The target, a Fic family protein from Gammaproteobacteria or possibly one domain of it: MLKAKFWRRIDQTQLTKKQAKVLNRMLDGDFEQGINSSQYQKVAEVSRPTATRHLAHLVELGCLKSTGAGGRSTRYILNYI

The starting antibody Fv, with its heavy chain (HC) and light chain (LC) variable domains: VH: QVQLVQSGAEVKKPGSSVKVSCKASGGDLSIYPISWVRQAPGQGLEWMGWIFLILDKENYAQKFQGRVIITADESSNTAYMELNSLKSEDTAVYYCAKGATIKVGGRYTNTYGLFDIWGQGTMVTVSS VL: DIVLTQTPLSLPVSLGDQASISCRSSQSLLDSNGNTWLHWYLQKPGQSPKLLIYKVSNRFSGVPDRFSGSGSGTDFTLKISRVEAEDLGVYFCSQSLNNPQVTFGAGTKLELK

Predicted complex (target, then binder):
């Protein structure tokens, strides 16, 4: 399954527990169309600024990539490469 | 794209403290390790410590343990270095520097001691 | 602390010369995963240091290919195949092994004869 392959590629020691929680939800099939900052807030139980920072960090580390659609509700999908 | 801009030069008396700021633009400093490195006039480079705000971690050079405090403020996108009990040998240019994110063994990794972007430096002069 | 010893401390050159700078570490910079955490910076007069080479031999973005790094374990070399005026300044090696207590070499000043 892709979940184990994903975690072999990502250094989990550089993630917060909340970031890992959200990634595991996505790897289990949640948010197939991508997650936005509002959905991240709800799952991780963090403030909006924290959700934005967590998502930016996950993109920086190659865990997620943006859909490139732009706008206020930018969505992020798992990056399997 | 990330830029680091530091506060201006300072002149201090022995025994006092200095707090130097490092404001980031073009990126959120909280998602990178931020280090402080100093250079006495005509001398080499000396690492002082780092902060990695998103993980709520910091690490200090053993030489400065107990005298240096490194902090960051997410709302202003600014890191700070405070050096206490100043002595004349603390006269130096103080730099902030960003830890690079590089691919290691197929994994993107925040690094704590590889500095891809540096501030312009802040001269701190300690004299009576 | 891991001590880095650079030689020479001053390296006079003519433009167009090849230059070679040595950095020796007091202990191996190889980690358990096979990565070696030795880096090179250039500080031009009046400027902040700039990253040239990381992890022994990887040129940082925008660094000309006349710069090359090599070495392993405790012995490392930076080479400049054809020195240009913009290459003048002080070169520092640096190590960031493990959860690092980062250290720098004392520097090598590359200057005109």
């Amino acid at each position: 399954m892709l979940k184990a392959k994903f975690w072999r590629r990502i250094d989990q020691t550089q993630l917060t527990k909340k970031q890992a929680k959200v990634l595991n939800r996505m790897l289990d099939g949640d948010f197939e169309q991508g997650i936005n900052s509002s959905q991240y807030q709800k799952v991780a139980e963090v403030s909006r600024p924290t959700a934005t920072r967590h998502l930016a960090h996950l993109v920086e580390l190659g865990c997620l990539k943006s859909t490139g659609a732009g706008g206020r509700s930018t969505r992020y999908i798992l990056n399997y490469i | 794209q990330v830029q680091l801009v530091q506060s201006g030069a300072e002149v201090k008396k022995p025994g006092s403290s200095v707090k130097v700021s490092c404001k980031a633009s073009g990126g959120d400093l909280s998602i990178y390790p931020i280090s402080w490195v100093r250079q006495a006039p005509g001398q080499g480079l000396e690492w002082m410590g780092w902060i990695f705000l998103i993980l709520d971690k910091e690490n200090y050079a053993q030489k400065f343990q107990g005298r240096v405090i490194i902090t960051a403020d997410e709302s202003s996108n600014t890191a700070y270095m405070e050096l206490n009990s100043l002595k004349s040998e603390d006269t130096a240019v103080y730099y902030c520097a960003k830890g690079a994110t590089i691919k290691v063994g197929g994994r993107y990794t925040n690094t704590y001691g590889l500095f891809d972007i540096w501030g312009q430096g802040t001269m701190v002069t300690v004299s009576s | 602390d891991i001590v880095l010893t650079q030689t020479p401390l001053s390296l006079p050159v003519s433009l167009g010369d090849q230059a070679s700078i040595s950095c020796r570490s007091s202990q191996s910079l190889l980690d358990s995963n096979g990565n070696t955490w030795l880096h090179w910076y250039l500080q031009k007069p009046g400027q902040s240091p700039k990253l040239l080479i990381y992890k022994v031999s990887n040129r940082f973005s925008g660094v000309p290919d006349r710069f090359s790094g090599s070495g392993s374990g405790t012995d490392f070399t930076l080479k400049i195949s054809r020195v240009e005026a913009e290459d003048l300044g002080v070169y520092f090696c640096s190590q960031s092994l493990n959860n690092p207590q980062v250290t720098f070499g004392a520097g090598t000043k590359l200057e005109l004869k």

The site combines a helical surface of the target, including Arg53, His54, Ala56, His57, Glu60 and Leu61, with an earlier stretch running from Arg8 to Gln19, much of it loop. The starting antibody meets it through the three HC CDRs and a framework salt bridge between HC Glu74 and target Arg53. Numbering is sequential along each chain and follows no antibody scheme.

Every structure here is a model of target and binder together, and every outcome is a prediction from such models, with nothing measured.

## HC position 107

What does HC R107K, an exchange of basic residues in CDR-H3, do to the starting design? The mutant ranks about the same. Lysine lies against target Arg9, Ile10 and Asp11 just as arginine does, suggesting that either long, positive side chain can serve here. The starting sequence remains the working design.

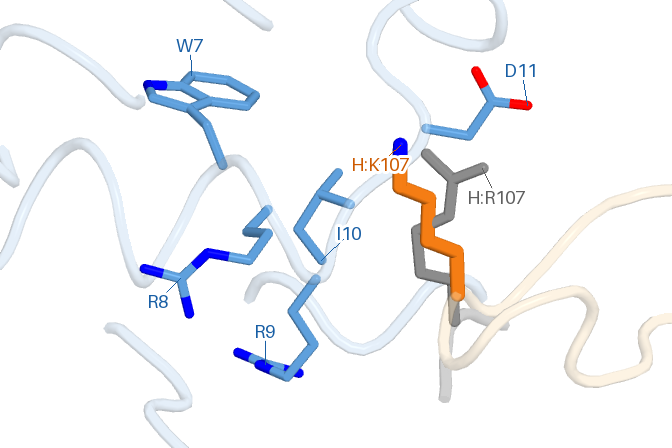
HC R107K near target Arg9, Ile10 and Asp11, with the old side chain gray, the new one orange and target residues blue. Dashes in these pictures mark polar contacts in a single prediction; the discussion ignores those that don't recur across predictions.

## HC position 30

How does CDR-H1 respond to HC S30I? Predicted affinity falls, and serine stays. HC Ser30 rests against target Arg53, but the mutant cannot be placed on the target with confidence, so there are no new contacts to compare. A branched, nonpolar group may be a poor neighbour for that charged arginine.

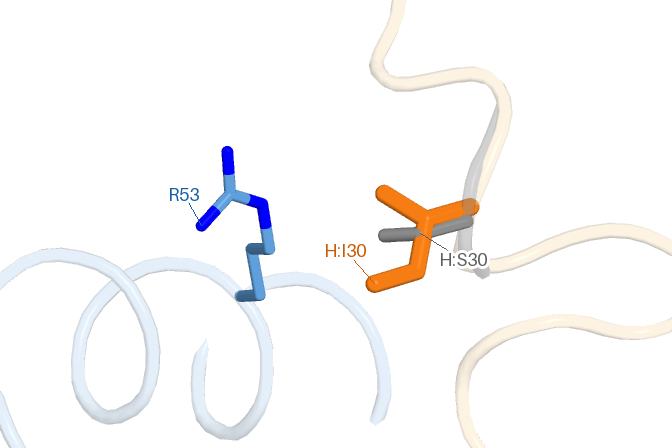
HC S30I beside target Arg53.

## HC position 110 and LC position 101

What happens when HC N110I in CDR-H3 joins LC Q101H in CDR-L3? The modelled interface improves, and both mutations enter the working design.

HC Ile110 keeps asparagine's backbone hydrogen bond to target Gln14, but trades the hydrogen bond to His57 for packing against Glu60 and Leu61. HC Tyr108 also reaches target Gly62. LC residue 101 has no consistent target contact in either form. Nonpolar contact with Leu61 is a plausible source of the gain, though this pair alone cannot apportion the credit.

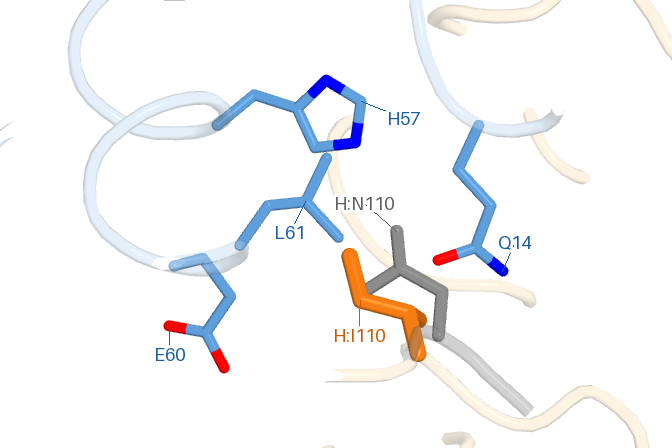
HC N110I among target Gln14, His57, Glu60 and Leu61.

## HC positions 108 and 110

How does HC Y108V fare together with HC I110N, which restores the asparagine? This mutant ranks worse and is set aside. HC Val108 retains target Leu61 but loses Gly62. HC Asn110 regains its hydrogen bond to His57 and leans on Gln14, giving up Glu60 and Leu61. With both positions changing, either could be responsible.

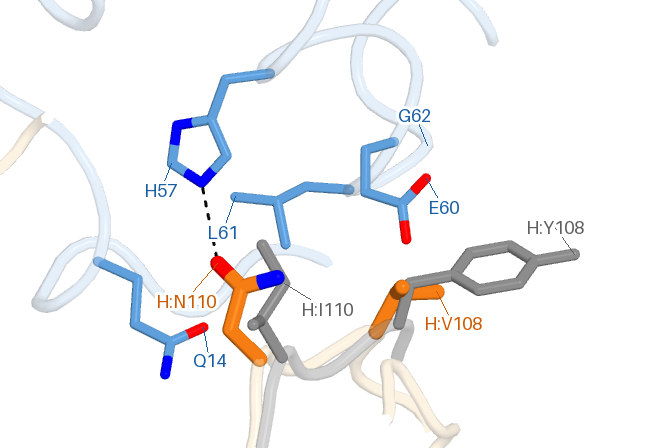
HC Y108V and I110N with target Gln14, His57, Glu60, Leu61 and Gly62.

## HC position 52

What comes of HC F52L, which replaces a ring in CDR-H2 with an aliphatic side chain? The modelled interface deteriorates, so phenylalanine stays. HC Phe52 only grazes target His57, and leucine makes no lasting contact at all. HC Ile31 picks up target Glu60 without rescuing the result. The ring may supply useful reach or support the loop's shape.

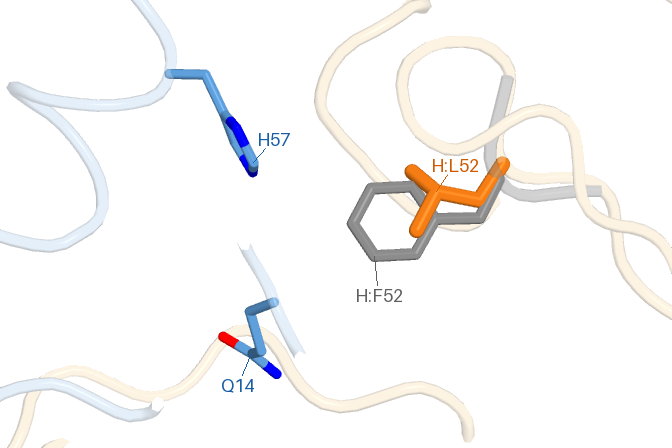
HC F52L near target Gln14 and His57.

## HC positions 52 and 108

What about two lysines, HC F52K and HC Y108K? Predicted affinity falls, and neither is kept. HC Lys52 merely brushes target Gln14 and His57, while HC Lys108 holds Leu61 but loses Gly62. HC Ile31 again meets Glu60. Neither new charge finds a salt bridge, which may matter, but their separate effects are unknown.

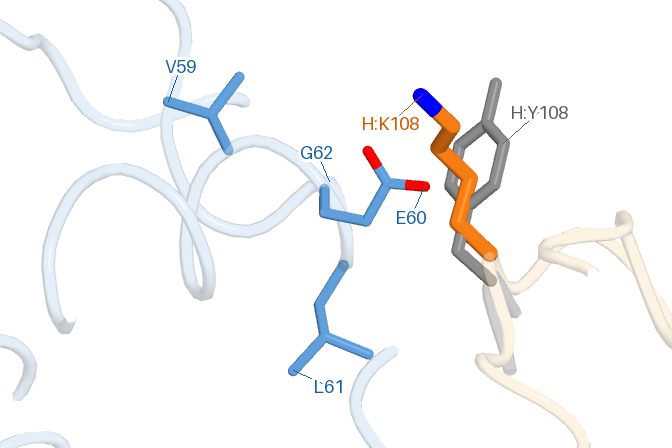
HC Y108K beside target Val59, Glu60, Leu61 and Gly62.

## HC positions 55 and 57

How does CDR-H2 take HC L55F with HC K57L? The mutant ranks far worse and is dropped. In the working design, HC Leu55 sits against target Gln14 and Leu15, and HC Lys57 skims Thr13. The mutant has no reliable modelled placement. Crowding by the ring or loss of the lysine's charge could contribute, but no contacts are available to decide.

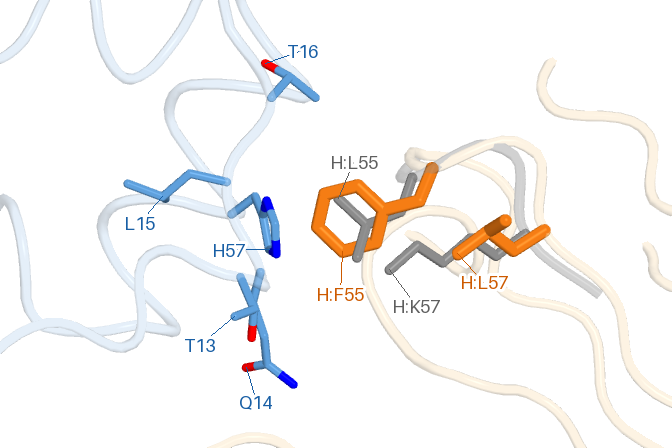
HC L55F and K57L laid onto the earlier design's pose, near target Thr13, Gln14, Leu15 and His57.

## HC position 108

What does HC Y108V do on its own? Predicted affinity rises, and valine joins the working design. It keeps the contact with target Leu61 and loses the one with Gly62, so the contacts do not explain the gain. A compact side chain may simply fit beside Leu61 more easily.

This mutant differs from the earlier Y108V and I110N pair only at HC position 110. That setback therefore points to the asparagine: in this background, isoleucine is favored.

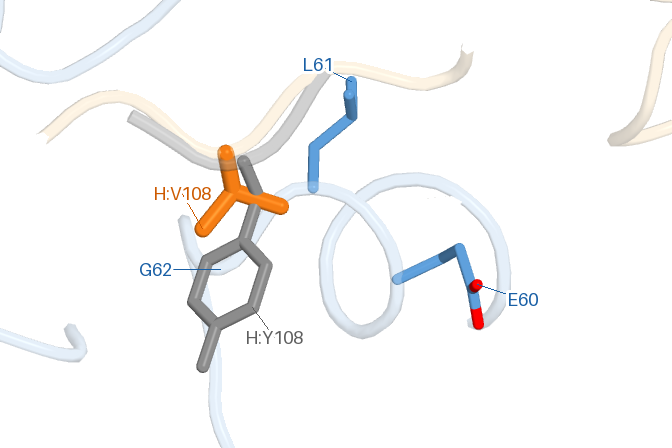
HC Y108V beside target Glu60, Leu61 and Gly62.

## HC position 52 revisited

What difference does the added hydroxyl of HC F52Y make? The modelled interface improves, and the mutation is carried forward. Where phenylalanine only brushes target Gln14 and His57, tyrosine hydrogen-bonds to both and nestles against Gln14. Together with the leucine result, this suggests that a rigid ring is useful here, especially when it presents a polar tip to these polar neighbours.

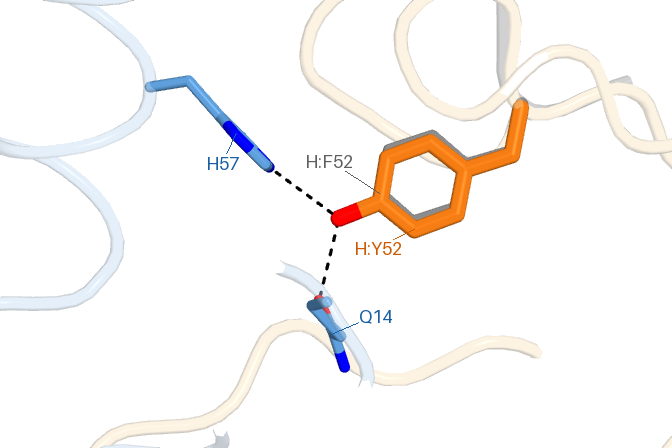
HC F52Y with target Gln14 and His57.

## HC position 107 revisited

How does HC R107K behave in the present working design? Predicted affinity is about level, and arginine is retained. HC Arg107 now hydrogen-bonds to the backbone of target Arg8 and lies along Arg9, Ile10 and Asp11. Lysine contacts only Arg8 and Arg9, so arginine's additional interactions appear to count for little.

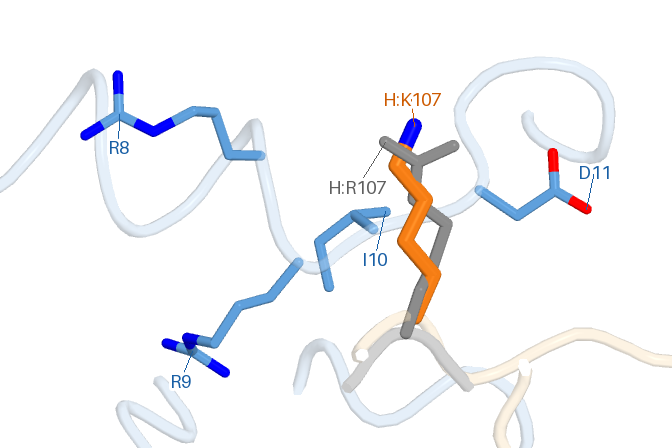
HC R107K beside target Arg8, Arg9, Ile10 and Asp11.

## HC position 56

What follows from lengthening an acidic CDR-H2 side chain with HC D56E? The ranking hardly moves, and aspartate stays. Neither residue has a persistent contact with the target. An extra methylene that preserves the charge probably has little to alter here.

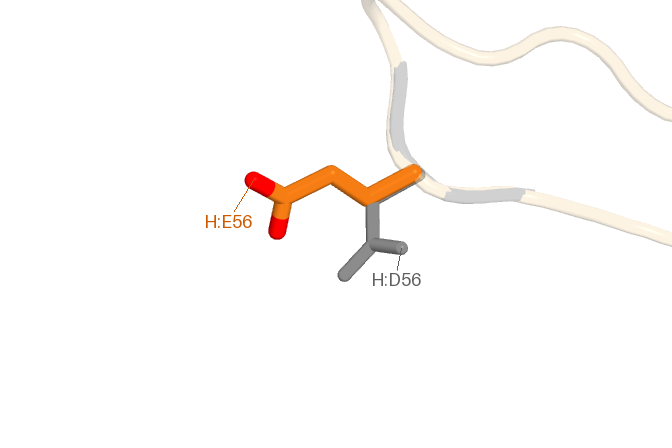
HC D56E, with no target residue close enough to be drawn.

## HC position 54

How does the polar substitution HC I54N in CDR-H2 turn out? It ranks worse and is not adopted. HC Ile54 rests on target His54 and His57. Asparagine keeps His57 and forms hydrogen bonds to it, Gln19 and Arg53, but leaves His54. Elsewhere, HC Ile31 gains Glu60 and HC Arg107 loses Asp11.

Polar groups must give up water to bond at an interface, so the new hydrogen bonds may not repay the loss of isoleucine's nonpolar fit.

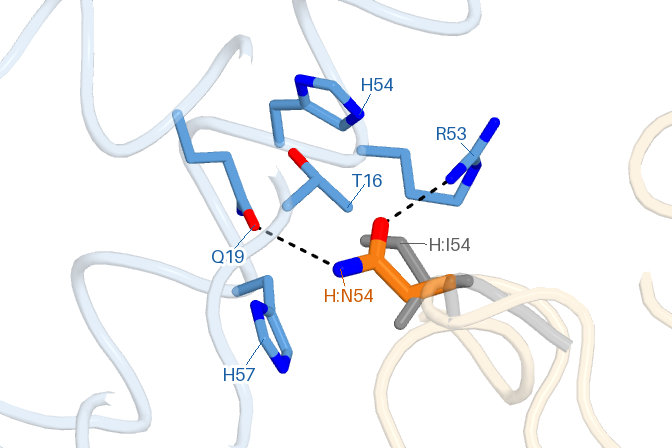
HC I54N among target Gln19, Arg53, His54 and His57.

## HC positions 56 and 107

What happens when HC D56E and HC R107K are combined? The modelled interface is neither clearly better nor worse, leaving the working design as it is. HC Glu56 stays clear of the target. HC Lys107 again touches Arg8 and Arg9 while giving up Ile10, Asp11 and the bond to the Arg8 backbone. The pair behaves much as each mutation does alone.

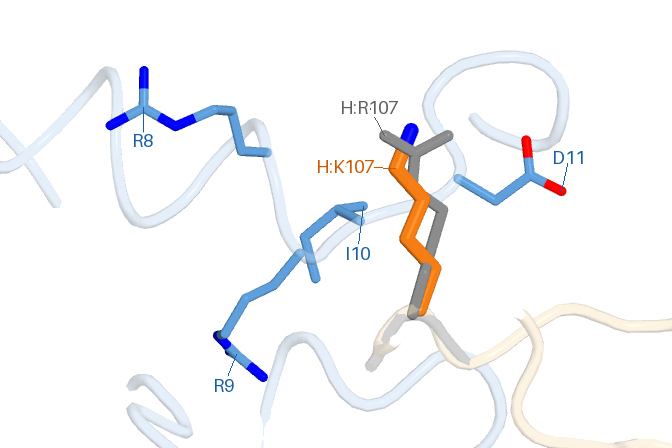
HC R107K near target Arg8, Arg9, Ile10 and Asp11.

## HC position 54 revisited

What does the larger nonpolar residue of HC I54F bring? Predicted affinity falls sharply, and isoleucine remains. The ring extends beyond target His54 and His57 to Thr16, Gln19 and Arg53. Meanwhile, HC Tyr52 loses its packing against Gln14, and HC Ile31 gains Glu60. The bulk may unsettle neighbouring interactions. As with asparagine, reaching more of the target does not ensure a better fit.

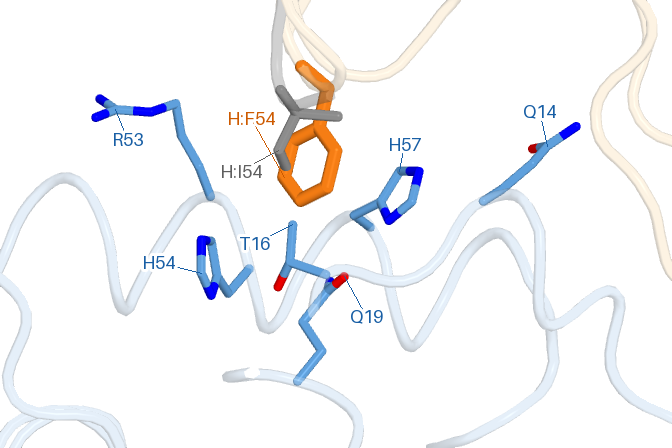
HC I54F among target Thr16, Gln19, Arg53, His54 and His57.

## HC position 108 revisited

How much does HC V108T, swapping a methyl for a hydroxyl, matter? The mutant ranks roughly level, so valine stays. Threonine has nearly the same branched shape and also sits against target Leu61. Since valine outranks tyrosine, compact size seems more important here than being wholly nonpolar.

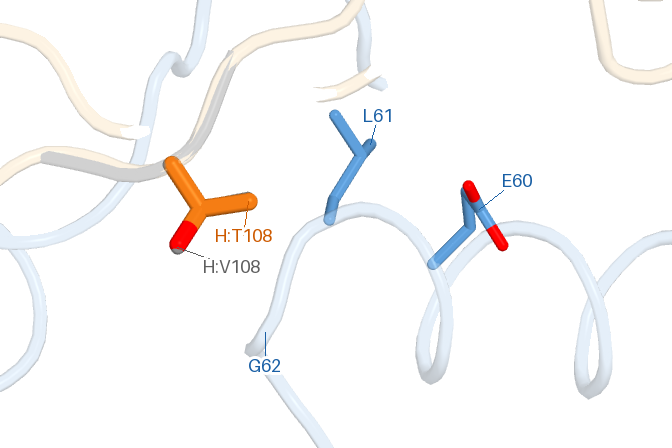
HC V108T beside target Glu60, Leu61 and Gly62.

## HC positions 107 and 110

How does CDR-H3 respond to HC R107G with HC I110P? The modelled interface deteriorates severely, and both are discarded. Glycine retains only a glancing contact with target Arg9. Proline touches Gln14 and Leu61, but loses Glu60 and the backbone hydrogen bond to Gln14, consistent with its lack of a backbone NH.

The changes spread: HC Tyr32 loses its hydrogen bond to Glu60, and HC Tyr52 loses its hold on Gln14. New contacts from HC Leu55 to Leu15 and a hydrogen bond from HC Tyr112 to Gln14 do not compensate. Either mutation could reshape the loop.

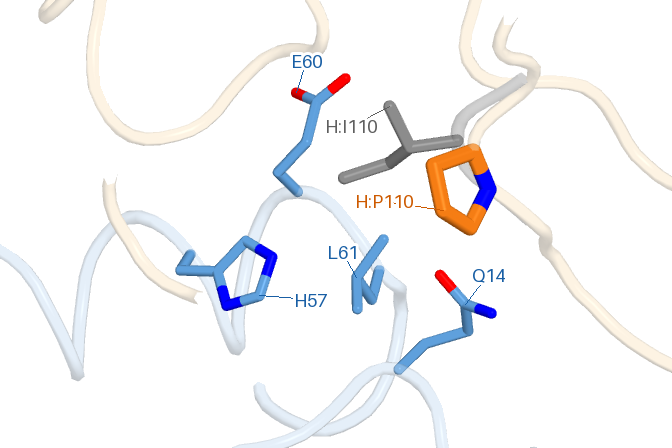
HC I110P among target Gln14, His57, Glu60 and Leu61.

## HC positions 30 and 106

What is the effect of HC S30Q in CDR-H1 with HC G106S in CDR-H3? Predicted affinity holds about steady, and neither is carried forward. HC Gln30 turns serine's now faint contact with target Arg53 into packing and a hydrogen bond. HC Ser106 brushes Arg8 as well as the Arg9 that glycine grazes. The added bond brings no evident benefit in this pair, perhaps because water competes for it.

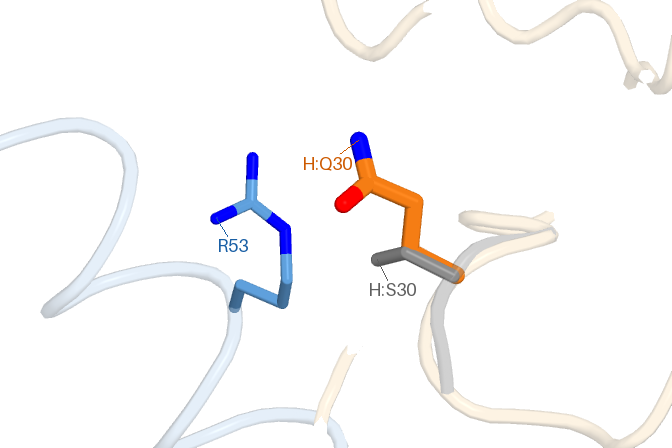
HC S30Q beside target Arg53.

## HC positions 109 and 112

Where do HC T109W and HC Y112Q, both in CDR-H3, lead? The mutant ranks worse, and the working design stands. HC Thr109 hydrogen-bonds to target Asp11 and Gln14, whereas tryptophan only skims them. HC Gln112 loses tyrosine's light touch on Gln14. HC Tyr52 also lets go of Gln14, and HC Arg107 of Ile10. Disruption of the polar network around Gln14 is a likely explanation, though neither mutation is tested alone.

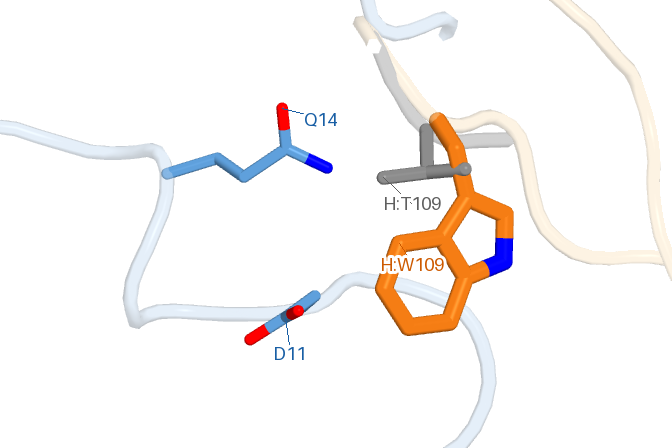
HC T109W beside target Asp11 and Gln14.

## The resulting design

The best design overall carries HC F52Y, Y108V and N110I with LC Q101H: VH: QVQLVQSGAEVKKPGSSVKVSCKASGGDLSIYPISWVRQAPGQGLEWMGWIYLILDKENYAQKFQGRVIITADESSNTAYMELNSLKSEDTAVYYCAKGATIKVGGRVTITYGLFDIWGQGTMVTVSS VL: DIVLTQTPLSLPVSLGDQASISCRSSQSLLDSNGNTWLHWYLQKPGQSPKLLIYKVSNRFSGVPDRFSGSGSGTDFTLKISRVEAEDLGVYFCSQSLNNPHVTFGAGTKLELK

It ranks far better than the start, and its interface is modelled with confidence. The contribution of LC Q101H is never isolated.

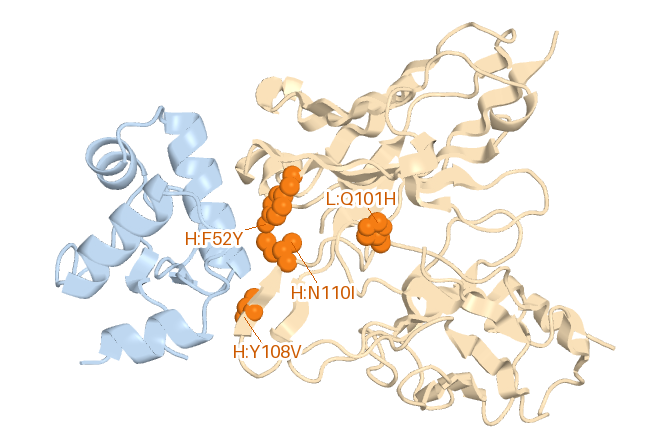
The whole final complex, with the target pale blue, the binder pale orange and side chains that differ from the start shown as orange spheres.

## What the predictions favor

Around target Gln14, the predictions favor well-placed hydrogen bonds: from HC Tyr52, which also reaches His57, from the small polar HC Thr109, which also reaches Asp11, and from the backbone of HC residue 110. Beside target Leu61, they favor isoleucine at HC 110 and a compact valine or threonine at HC 108. Against target His54 and His57, HC 54 does best with the moderate nonpolar bulk of isoleucine.

HC 107 accepts arginine or lysine near target Arg9. The final model also keeps HC Tyr32 and Thr101 hydrogen-bonded to Glu60, HC Ile31 against Ala56 and His57, and the salt bridge from HC Glu74 to Arg53, although no mutant tests these binder residues.

The predictions argue against isoleucine at HC 30, leucine at HC 52, and asparagine or phenylalanine at HC 54. They also disfavor the HC pairs F52K with Y108K, L55F with K57L, R107G with I110P, and T109W with Y112Q, without identifying which member is responsible. Overall, they favor side chains that fit their spot and preserve the network around Gln14 over those that merely add contacts.